Edits to a nanobody modelled against a bacterial hydroxymethylglutaryl-CoA reductase

A site built mostly of β-strands poses a mixed chemical problem: a binder must cover nonpolar side chains while replacing the hydrogen bonds that nearby backbone and polar groups make with water. Such a site was examined here on a bacterial hydroxymethylglutaryl-CoA reductase, possibly a single domain of it, with a 123-residue nanobody as the binder.

Target sequence: MDIEIFTLCDAAADYQGRLNILGVFDTIFASQMPAMHPFCSAALRMRFQMIERGQHSLTLHIVDDDGNLVVPAIEGAFSVEIPGNSQIASANLILNLGQLRFKNYGEYAINLAIDSRQEATLPFWVREPPKG

Starting nanobody: EVQLVESGGGLVQAGGSLRLSCAASGFTVSDYQMGWYRQAPGKQRVVVASIANRVLKFYSNSVKGRFTISRDNAKNTVYLQMNSLKPEDTAVYYCAKYRGGSGFNILSEVDYWGQGTQVTVSS

The two are predicted to dock like this:
């Protein structure tokens, strides 16, 4: 399978198979620690081949630079169905992330694993706001 | 007016099966992501399964392999087949219509909720 889009954003929506992404970012600014980021989304667009039909496991880890989880692991399963005589199919996945709590400034990552294999990583940072 | 009416809940022994139905009116279920949530006493309402399009169905880890979400577009109805039920599956189950179009949203904005149907699994 191929991951065609994997990004953090302020908001995302799927309208009739079209992925809408507002406010792509890689940095959360916080004036003090600990901090809480009230809402954002991870938006993904994935492409599947015929051989990838059926059930797959999904795990998302949001980790700090020491590998410690920021939130409990997000785990689940998805089933891929490919229509009729098509050889490939694409699908959008939107993960809405509420109340992310950070104890330190620094580098973080969102790690995506499918069937226990890491498929992608998305780095992001939590930093002090720039001075005026 | 959008309405979601759940049915099929009840009391069942551990290891048993139930099928929940969500009859939808006021919109076409195939145009939207639909989901099943559950709320155990004293807990937050959490997603159990969702169906967005012909390609993807999502299941929480606690129900994968046991529960199956499906829809019948001719009846404008969404189903949750629940097999191998456990006492920890005891909850009120809610049908949900998501805001926006057909795509997977995990913990996204739910547009409309059904009234809920109680599922109780006894040991």
């Amino acid at each position: 399978m191929d991951i065609e889009i994997f990004t953090l954003c302020d908001a995302a929506a799927d309208y009739q198979g079209r992925l809408n992404i507002l406010g792509v970012f890689d940095t959360i600014f916080a004036s003090q620690m600990p901090a809480m980021h009230p809402f954002c989304s991870a938006a993904l667009r994935m492409r599947f081949q015929m051989i990838e039909r059926g059930q797959h496991s999904l795990t998302l880890h949001i980790v700090d630079d020491d590998g410690n989880l920021v939130v409990p692991a997000i785990e689940g399963a998805f089933s891929v169905e490919i229509p009729g005589n098509s050889q490939i199919a694409s699908a959008n996945l939107i993960l809405n992330l509420g109340q992310l709590r950070f104890k330190n400034y620094g580098e973080y990552a969102i790690n995506l694993a499918i069937d226990s294999r890491q498929e992608a990583t998305l780095p992001f940072w939590v930093r002090e706001p720039p001075k005026g | 007016e959008v309405q979601l009416v759940e049915s099929g809940g009840g009391l069942v022994q551990a290891g048993g099966s139930l099928r929940l139905s969500c009859a939808a009116s006021g919109f076409t279920v195939s145009d939207y992501q639909m989901g099943w949530y559950r709320q155990a006493p004293g807990k937050q309402r959490v997603v159990v399964a969702s169906i967005a399009n012909r390609v993807l169905k999502f299941y929480s880890n606690s129900v994968k392999g046991r529960f199956t979400i499906s829809r019948d577009n001719a009846k404008n109805t969404v189903y949750l087949q629940m097999n191998s039920l456990k006492p920890e599956d005891t909850a009120v189950y809610y049908c949900a219509k998501y805001r926006g179009g057909s795509g997977f949203n995990i913990l996204s904005e739910v547009d409309y909720w059904g009234q809920g149907t109680q599922v109780t699994v006894s040991s």

No affinity was measured; all structures and outcomes were computed predictions. Each mutant was made from the best design so far, the incumbent, and compared with it. The first incumbent was the starting nanobody, which could not be placed reliably on the target.

1. By the model's reckoning, the S102N mutant, edited in the CDR3 loop, was about as good a binder as the incumbent. Neither design had a dependable placement, so exchanging a hydroxyl for an amide could not be interpreted structurally. The edit was dropped.

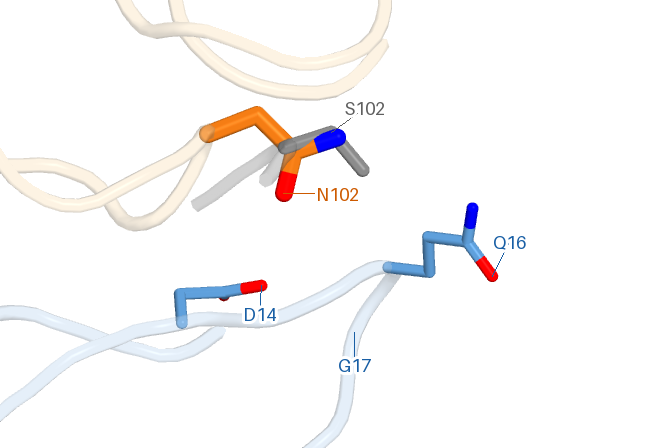
The S102N edit, with the old side chain in gray, the new one in orange, and target residues Asp14, Gln16 and Gly17 in blue. Dashes in these pictures mark polar contacts in a single prediction; the description keeps to bonds found in a majority of the models.

2. For K57N and Y59L in CDR2 with I106H in CDR3, the prediction was that binding went down. The edits removed a positive charge, a phenol ring and an aliphatic side chain, but no reliable contacts were available to explain the loss. The starting design remained.

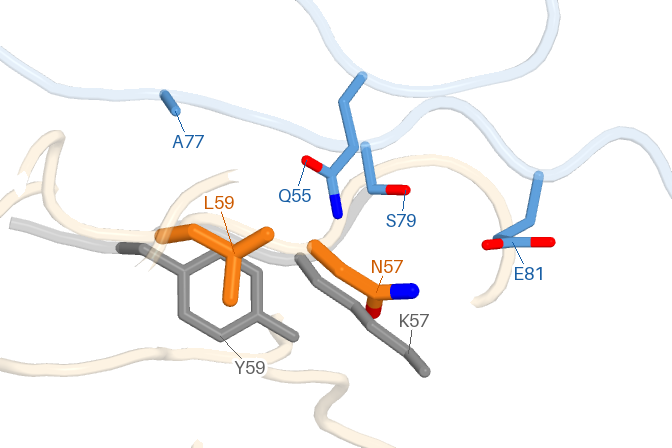
The K57N and Y59L edits with target Gln55, Ala77, Ser79 and Glu81.

3. Binding was computed for F58W in CDR2 with G100N in CDR3, and the result was a gain over the incumbent. A well-defined complex emerged, in which the broad indole of binder Trp58 lay against target Leu58, Glu75, Gly76 and Ala77. Binder Asn100 made no persistent contact, but replacing a flexible glycine could have shaped the loop, so neither edit could take sole credit. Both were carried forward.

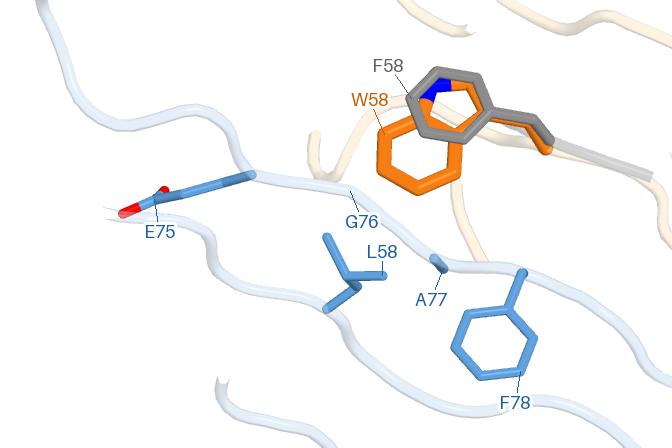
The F58W edit with target Leu58, Glu75, Gly76, Ala77 and Phe78.

4. Predicted binding by the CDR3 mutant N105W/S108T trailed that of the incumbent. Binder Asn105 had rested on target Ile94, whereas the tryptophan met Ile74, and Thr108 lost the serine's hydrogen bond to target Asn96. The backbone bond from binder Ile106 to target Ile94 and the packing of binder Leu107 against target Leu95 also disappeared, suggesting that added bulk displaced the loop. Neither edit was kept.

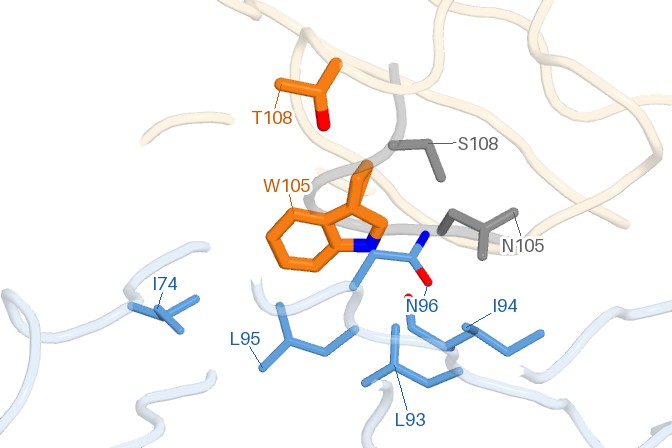
The N105W and S108T edits with target Ile74, Ile94, Leu95 and Asn96.

5. Applied to the incumbent's CDR2, L56H strongly disfavored modelled binding. Binder Leu56 had nestled against target Phe48, Phe78 and Ala91, and the mutant could no longer be positioned with confidence. A polar imidazole probably suited this nonpolar patch poorly. Leucine stayed.

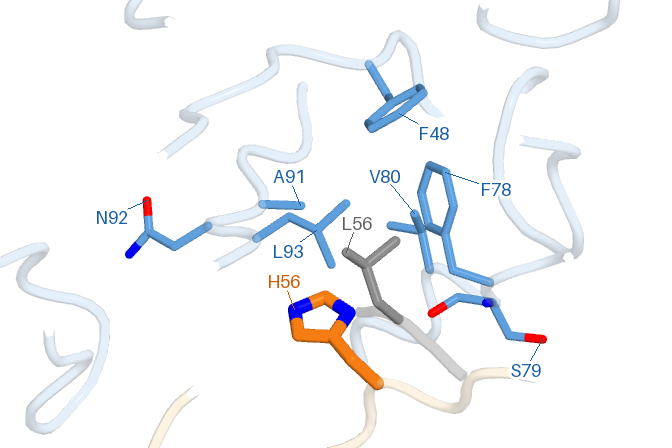
The L56H edit with target residues including Phe48, Phe78, Ala91 and Leu93.

6. Against the target, the mutant with Y59N in CDR2 and S102P in CDR3 was predicted to perform far worse than the incumbent. Binder Tyr59 had paired its backbone with target Ala77, while Ser102 only grazed target Asp14 and Gln16. The mutant gave no credible complex and was discarded. Asparagine may have weakened the strand, or proline distorted the loop.

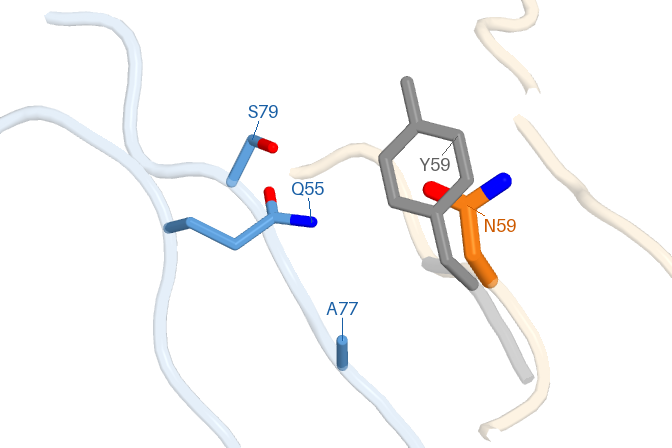
The Y59N edit with target Gln55, Ala77 and Ser79.

7. By the model's reckoning, the W58I mutant was a weaker binder than the incumbent. The indole's packing gave way to glancing contacts with target Ala77, Phe78 and Leu93. Binder Leu107 gained contact with target Asn96, but binder Asn61 left target Gly76, and hydrogen bonds from binder Gly65 and Ile106 to target Gln55 and Ile94, respectively, were lost. The large ring appeared to support this arrangement and was retained.

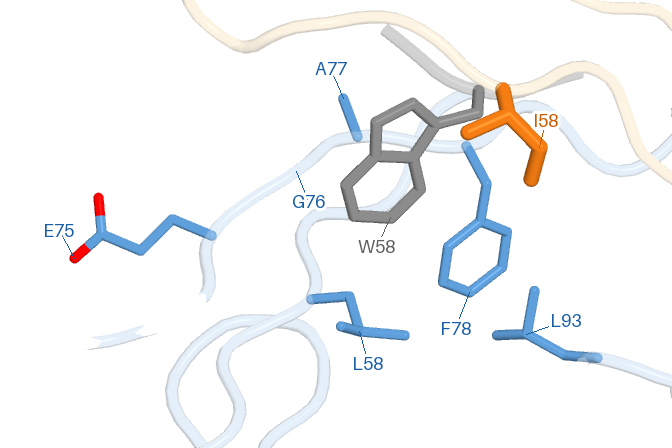
The W58I edit with target Leu58, Glu75 to Phe78, and Leu93.

8. For K57H with S108T, the computed call was that binding stayed about flat. Binder His57 preserved the backbone bond to target Ser79 and the packing against Glu81, with a hydrogen bond to that carboxylate replacing the lysine's salt bridge. Binder Thr108 this time kept the bond to target Asn96. These conserved polar contacts plausibly explained the tie, and the incumbent stood.

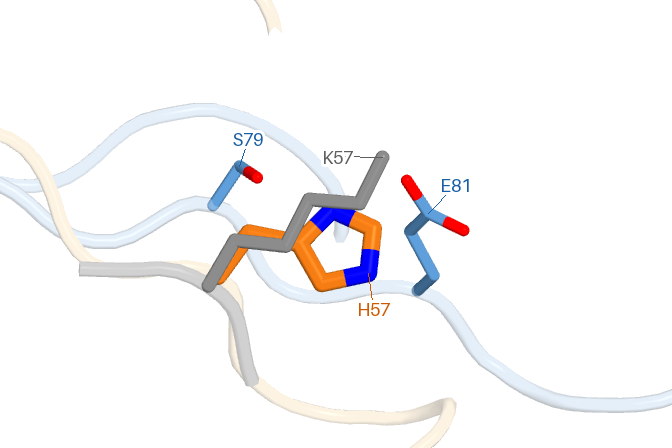
The K57H edit with target Ser79 and Glu81.

9. Binding was modelled for K57R/I106E/S108D, and the result was a gain over the incumbent. Binder Arg57 maintained the lysine's contacts, including the salt bridge to target Glu81, and Asp108 still hydrogen-bonded to target Asn96. Binder Glu106 gave up the isoleucine's packing against target Leu93 and Leu95. Target Ile94 now paired its backbone with binder Ser102 instead of residues 104 and 106, suggesting that CDR3 had shifted register. Binder Asn53 and Asn100 gained bonds to the target backbone at Asn92 and Ala12, respectively, while binder Asn61 and Gly65 released target Gly76 and Gln55. All three edits were carried forward, their separate contributions unresolved.

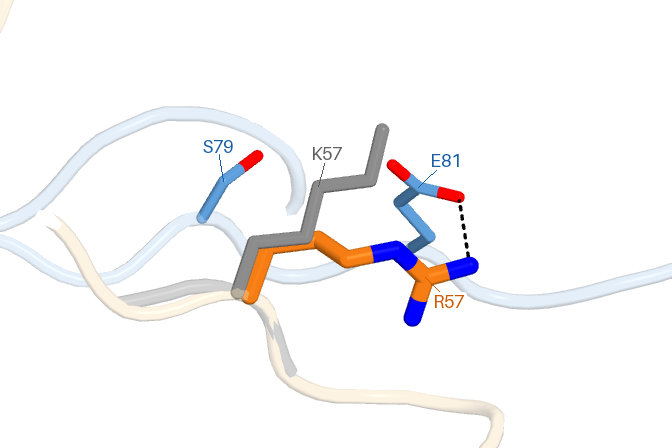
The K57R edit with target Ser79 and Glu81.

10. Predicted binding by the CDR3 mutant G101Q/D108A resembled that of the incumbent. Binder Gly101 had skimmed target Ile94 and Asn96, whereas the glutamine leaned on Asp14, and binder Arg54 gained contact with target Pro83. The alanine lost the hydrogen bond to target Asn96, and the newly acquired bonds from binder Asn53, Asn100 and Ser102 vanished. New packing may have offset these losses. Neither edit was adopted.

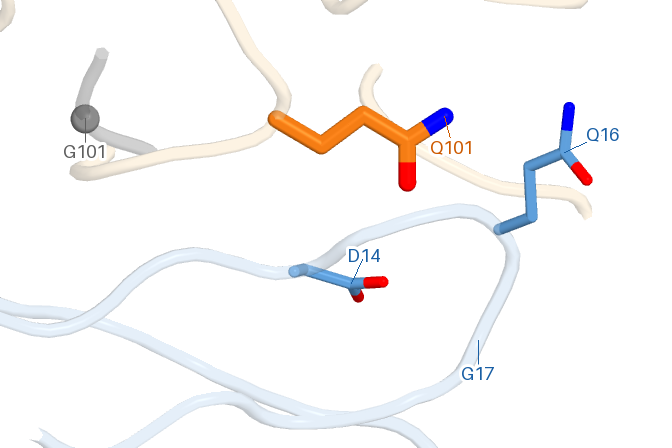
The G101Q edit, with the old binder laid onto the new pose, and target Asp14, Gln16 and Gly17.

11. Applied together, R57T, G101L and S102I strongly disfavored predicted binding. No reliable placement remained. Threonine could not reproduce the salt bridge from binder Arg57 to target Glu81, and two bulky side chains may have crowded target Ile94, which binder Gly101 had brushed and Ser102 had hydrogen-bonded. The mutant was rejected.

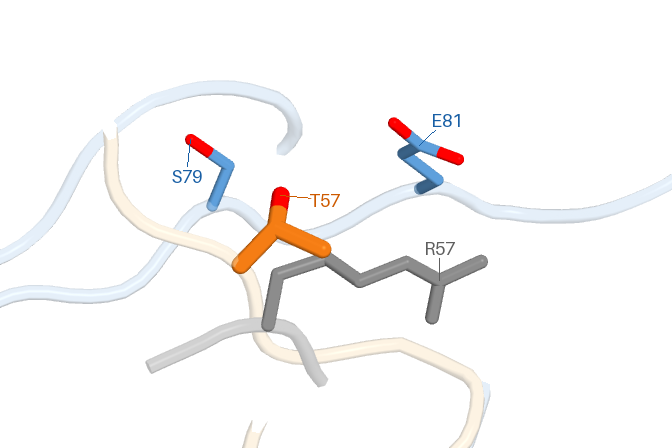
The R57T edit with target Ser79 and Glu81.

12. Against the target, W58I, now made in the incumbent from mutant 9, was predicted to perform far better than that design. As in mutant 7, packing against target Leu58 and Glu75 to Ala77 gave way to light contact with Ala77, Phe78 and Leu93. This time binder Phe104 gained packing against target Gly76, although binder Asn61 left target Glu75 and binder Ser102 lost its backbone pairing with target Ile94. The smaller side chain may have made room for the rearranged CDR3, but the contacts did not fully explain so large a gain. Ile58 was carried forward.

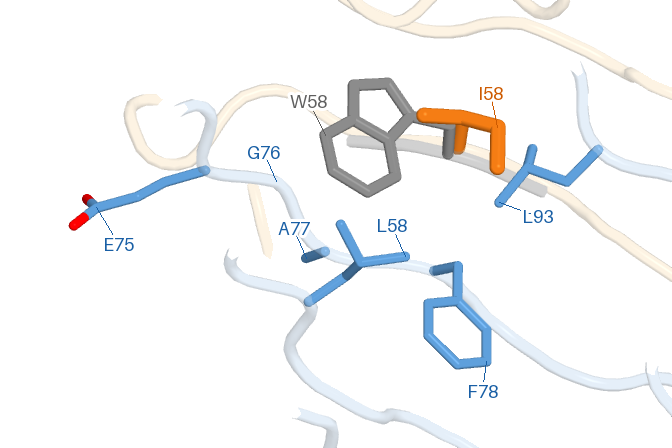
The W58I edit with target Leu58, Glu75 to Phe78, and Leu93.

13. By the model's reckoning, the I58M/Y59P mutant was a much weaker binder than the incumbent. It had no dependable placement. Proline lacks an amide hydrogen and fits strands poorly, so it may have broken the backbone pairing of binder residue 59 with target Ala77. An effect of methionine replacing the lightly engaged isoleucine could not be excluded. Both edits were dropped.

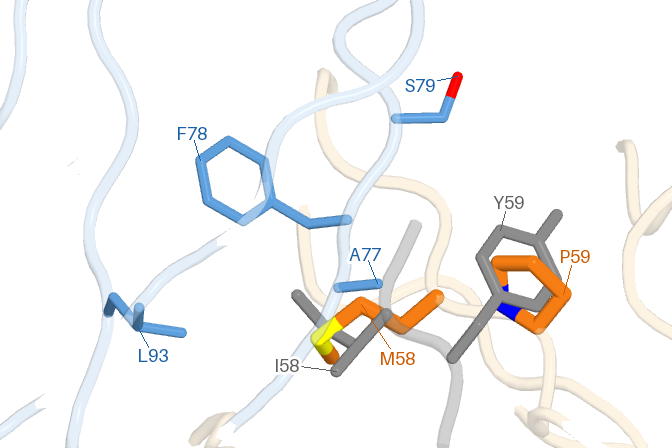
The I58M and Y59P edits with target Ala77, Phe78, Ser79 and Leu93.

14. For L56G in CDR2 with L107F in CDR3, the prediction was that binding fell sharply. The complex became uncertain. Glycine removed the side chain that had covered target Phe48, Phe78, Ala91 and Leu93, a plausible cause given mutant 5, although phenylalanine might also have fitted poorly where binder Leu107 had met target Asn96 and Leu97. Both leucines stayed.

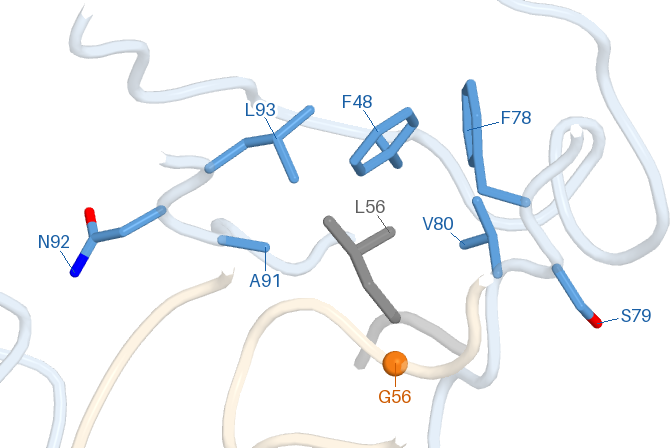
The L56G edit, with the mutant laid onto the earlier design's pose, and target residues including Phe48, Phe78, Ala91 and Leu93.

15. Binding was computed for the CDR3 mutant R99L/G101S, and the result was a gain over the incumbent. Binder Arg99 had made no persistent contact, whereas the leucine brushed target Asp14 and Tyr15; the serine lost the glycine's faint contacts. Binder Asn100 gained packing against target Ala13, a backbone pairing with Asp14 and a hydrogen bond to Tyr15, while binder Phe104 left target Leu93. The benefit therefore seemed indirect, arising through the asparagine between the edits. Both were carried forward.

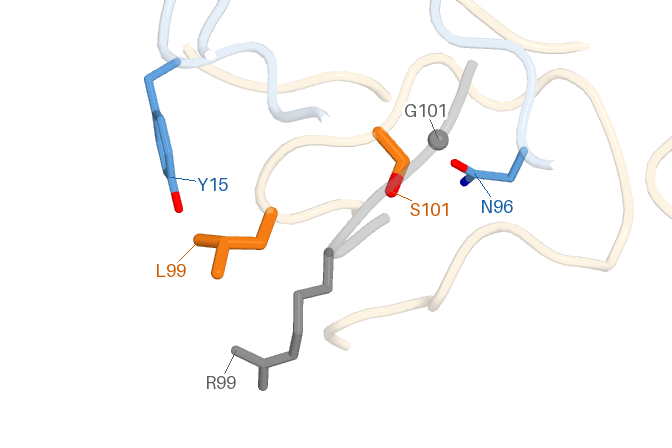
The G101S and R99L edits with target Tyr15 and Asn96.

16. Predicted binding by the R57F/N100H/D108G mutant trailed far behind that of the incumbent. Binder Phe57 kept the backbone bond to target Ser79 but lost the salt bridge to Glu81. Binder His100 kept its packing but lost the hydrogen bonds to target Asp14 and Tyr15, and Gly108 lost the bond to target Asn96. Bonds from binder Gln33 and Ser102 to the target backbone also disappeared. Added packing by binder Phe104 against target Ala77, Phe78 and Leu93 apparently could not compensate, and the mutant was rejected.

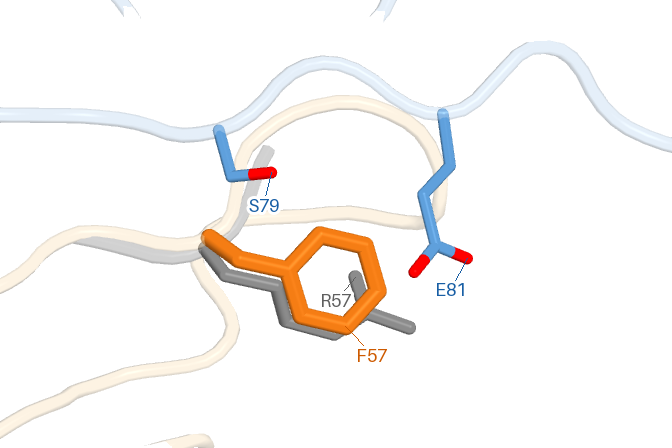
The R57F edit with target Ser79 and Glu81.

The best design overall was mutant 15, which differed from the start by K57R, F58I, R99L, G100N, G101S, I106E and S108D. It had a confidently modelled interface and was predicted to bind far better than the starting nanobody.

Final sequence: EVQLVESGGGLVQAGGSLRLSCAASGFTVSDYQMGWYRQAPGKQRVVVASIANRVLRIYSNSVKGRFTISRDNAKNTVYLQMNSLKPEDTAVYYCAKYLNSSGFNELDEVDYWGQGTQVTVSS

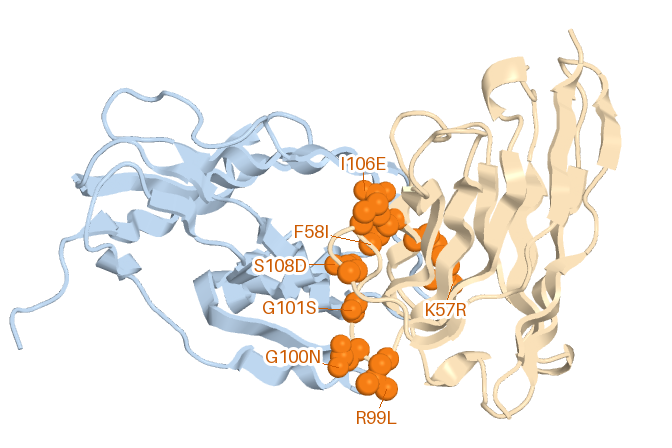
The whole final complex, with the target in pale blue, the binder in pale orange, and side chains that differ from the start as orange spheres.

Overall, the predictions favored a CDR2 that paired its backbone at Val55, Arg57 and Tyr59 with target Glu81, Ser79 and Ala77, respectively. They favored a nonpolar leucine at binder position 56 over target Phe48, Phe78 and Ala91 and, less certainly, a side chain at 57 able to reach and bond with target Glu81. The preferred size at binder position 58 depended on context, with isoleucine overtaking tryptophan only after K57R, I106E and S108D.

In CDR3, the predictions favored compact polar residues, with Asn100 bonding to target Asp14 and Tyr15, Ser102 to target Ile94, and Asn105 and Asp108 to target Asn96. Binder Phe104 supplied nonpolar cover for target Leu58, Ile74, Gly76 and Leu95, as binder Leu107 did for target Leu97. The clearest edit to avoid was L56H. On the evidence of combined edits only, the predictions also disfavored glycine at binder position 56, replacing Tyr59, proline or bulky nonpolar residues at 102, and stripping several polar contacts at once.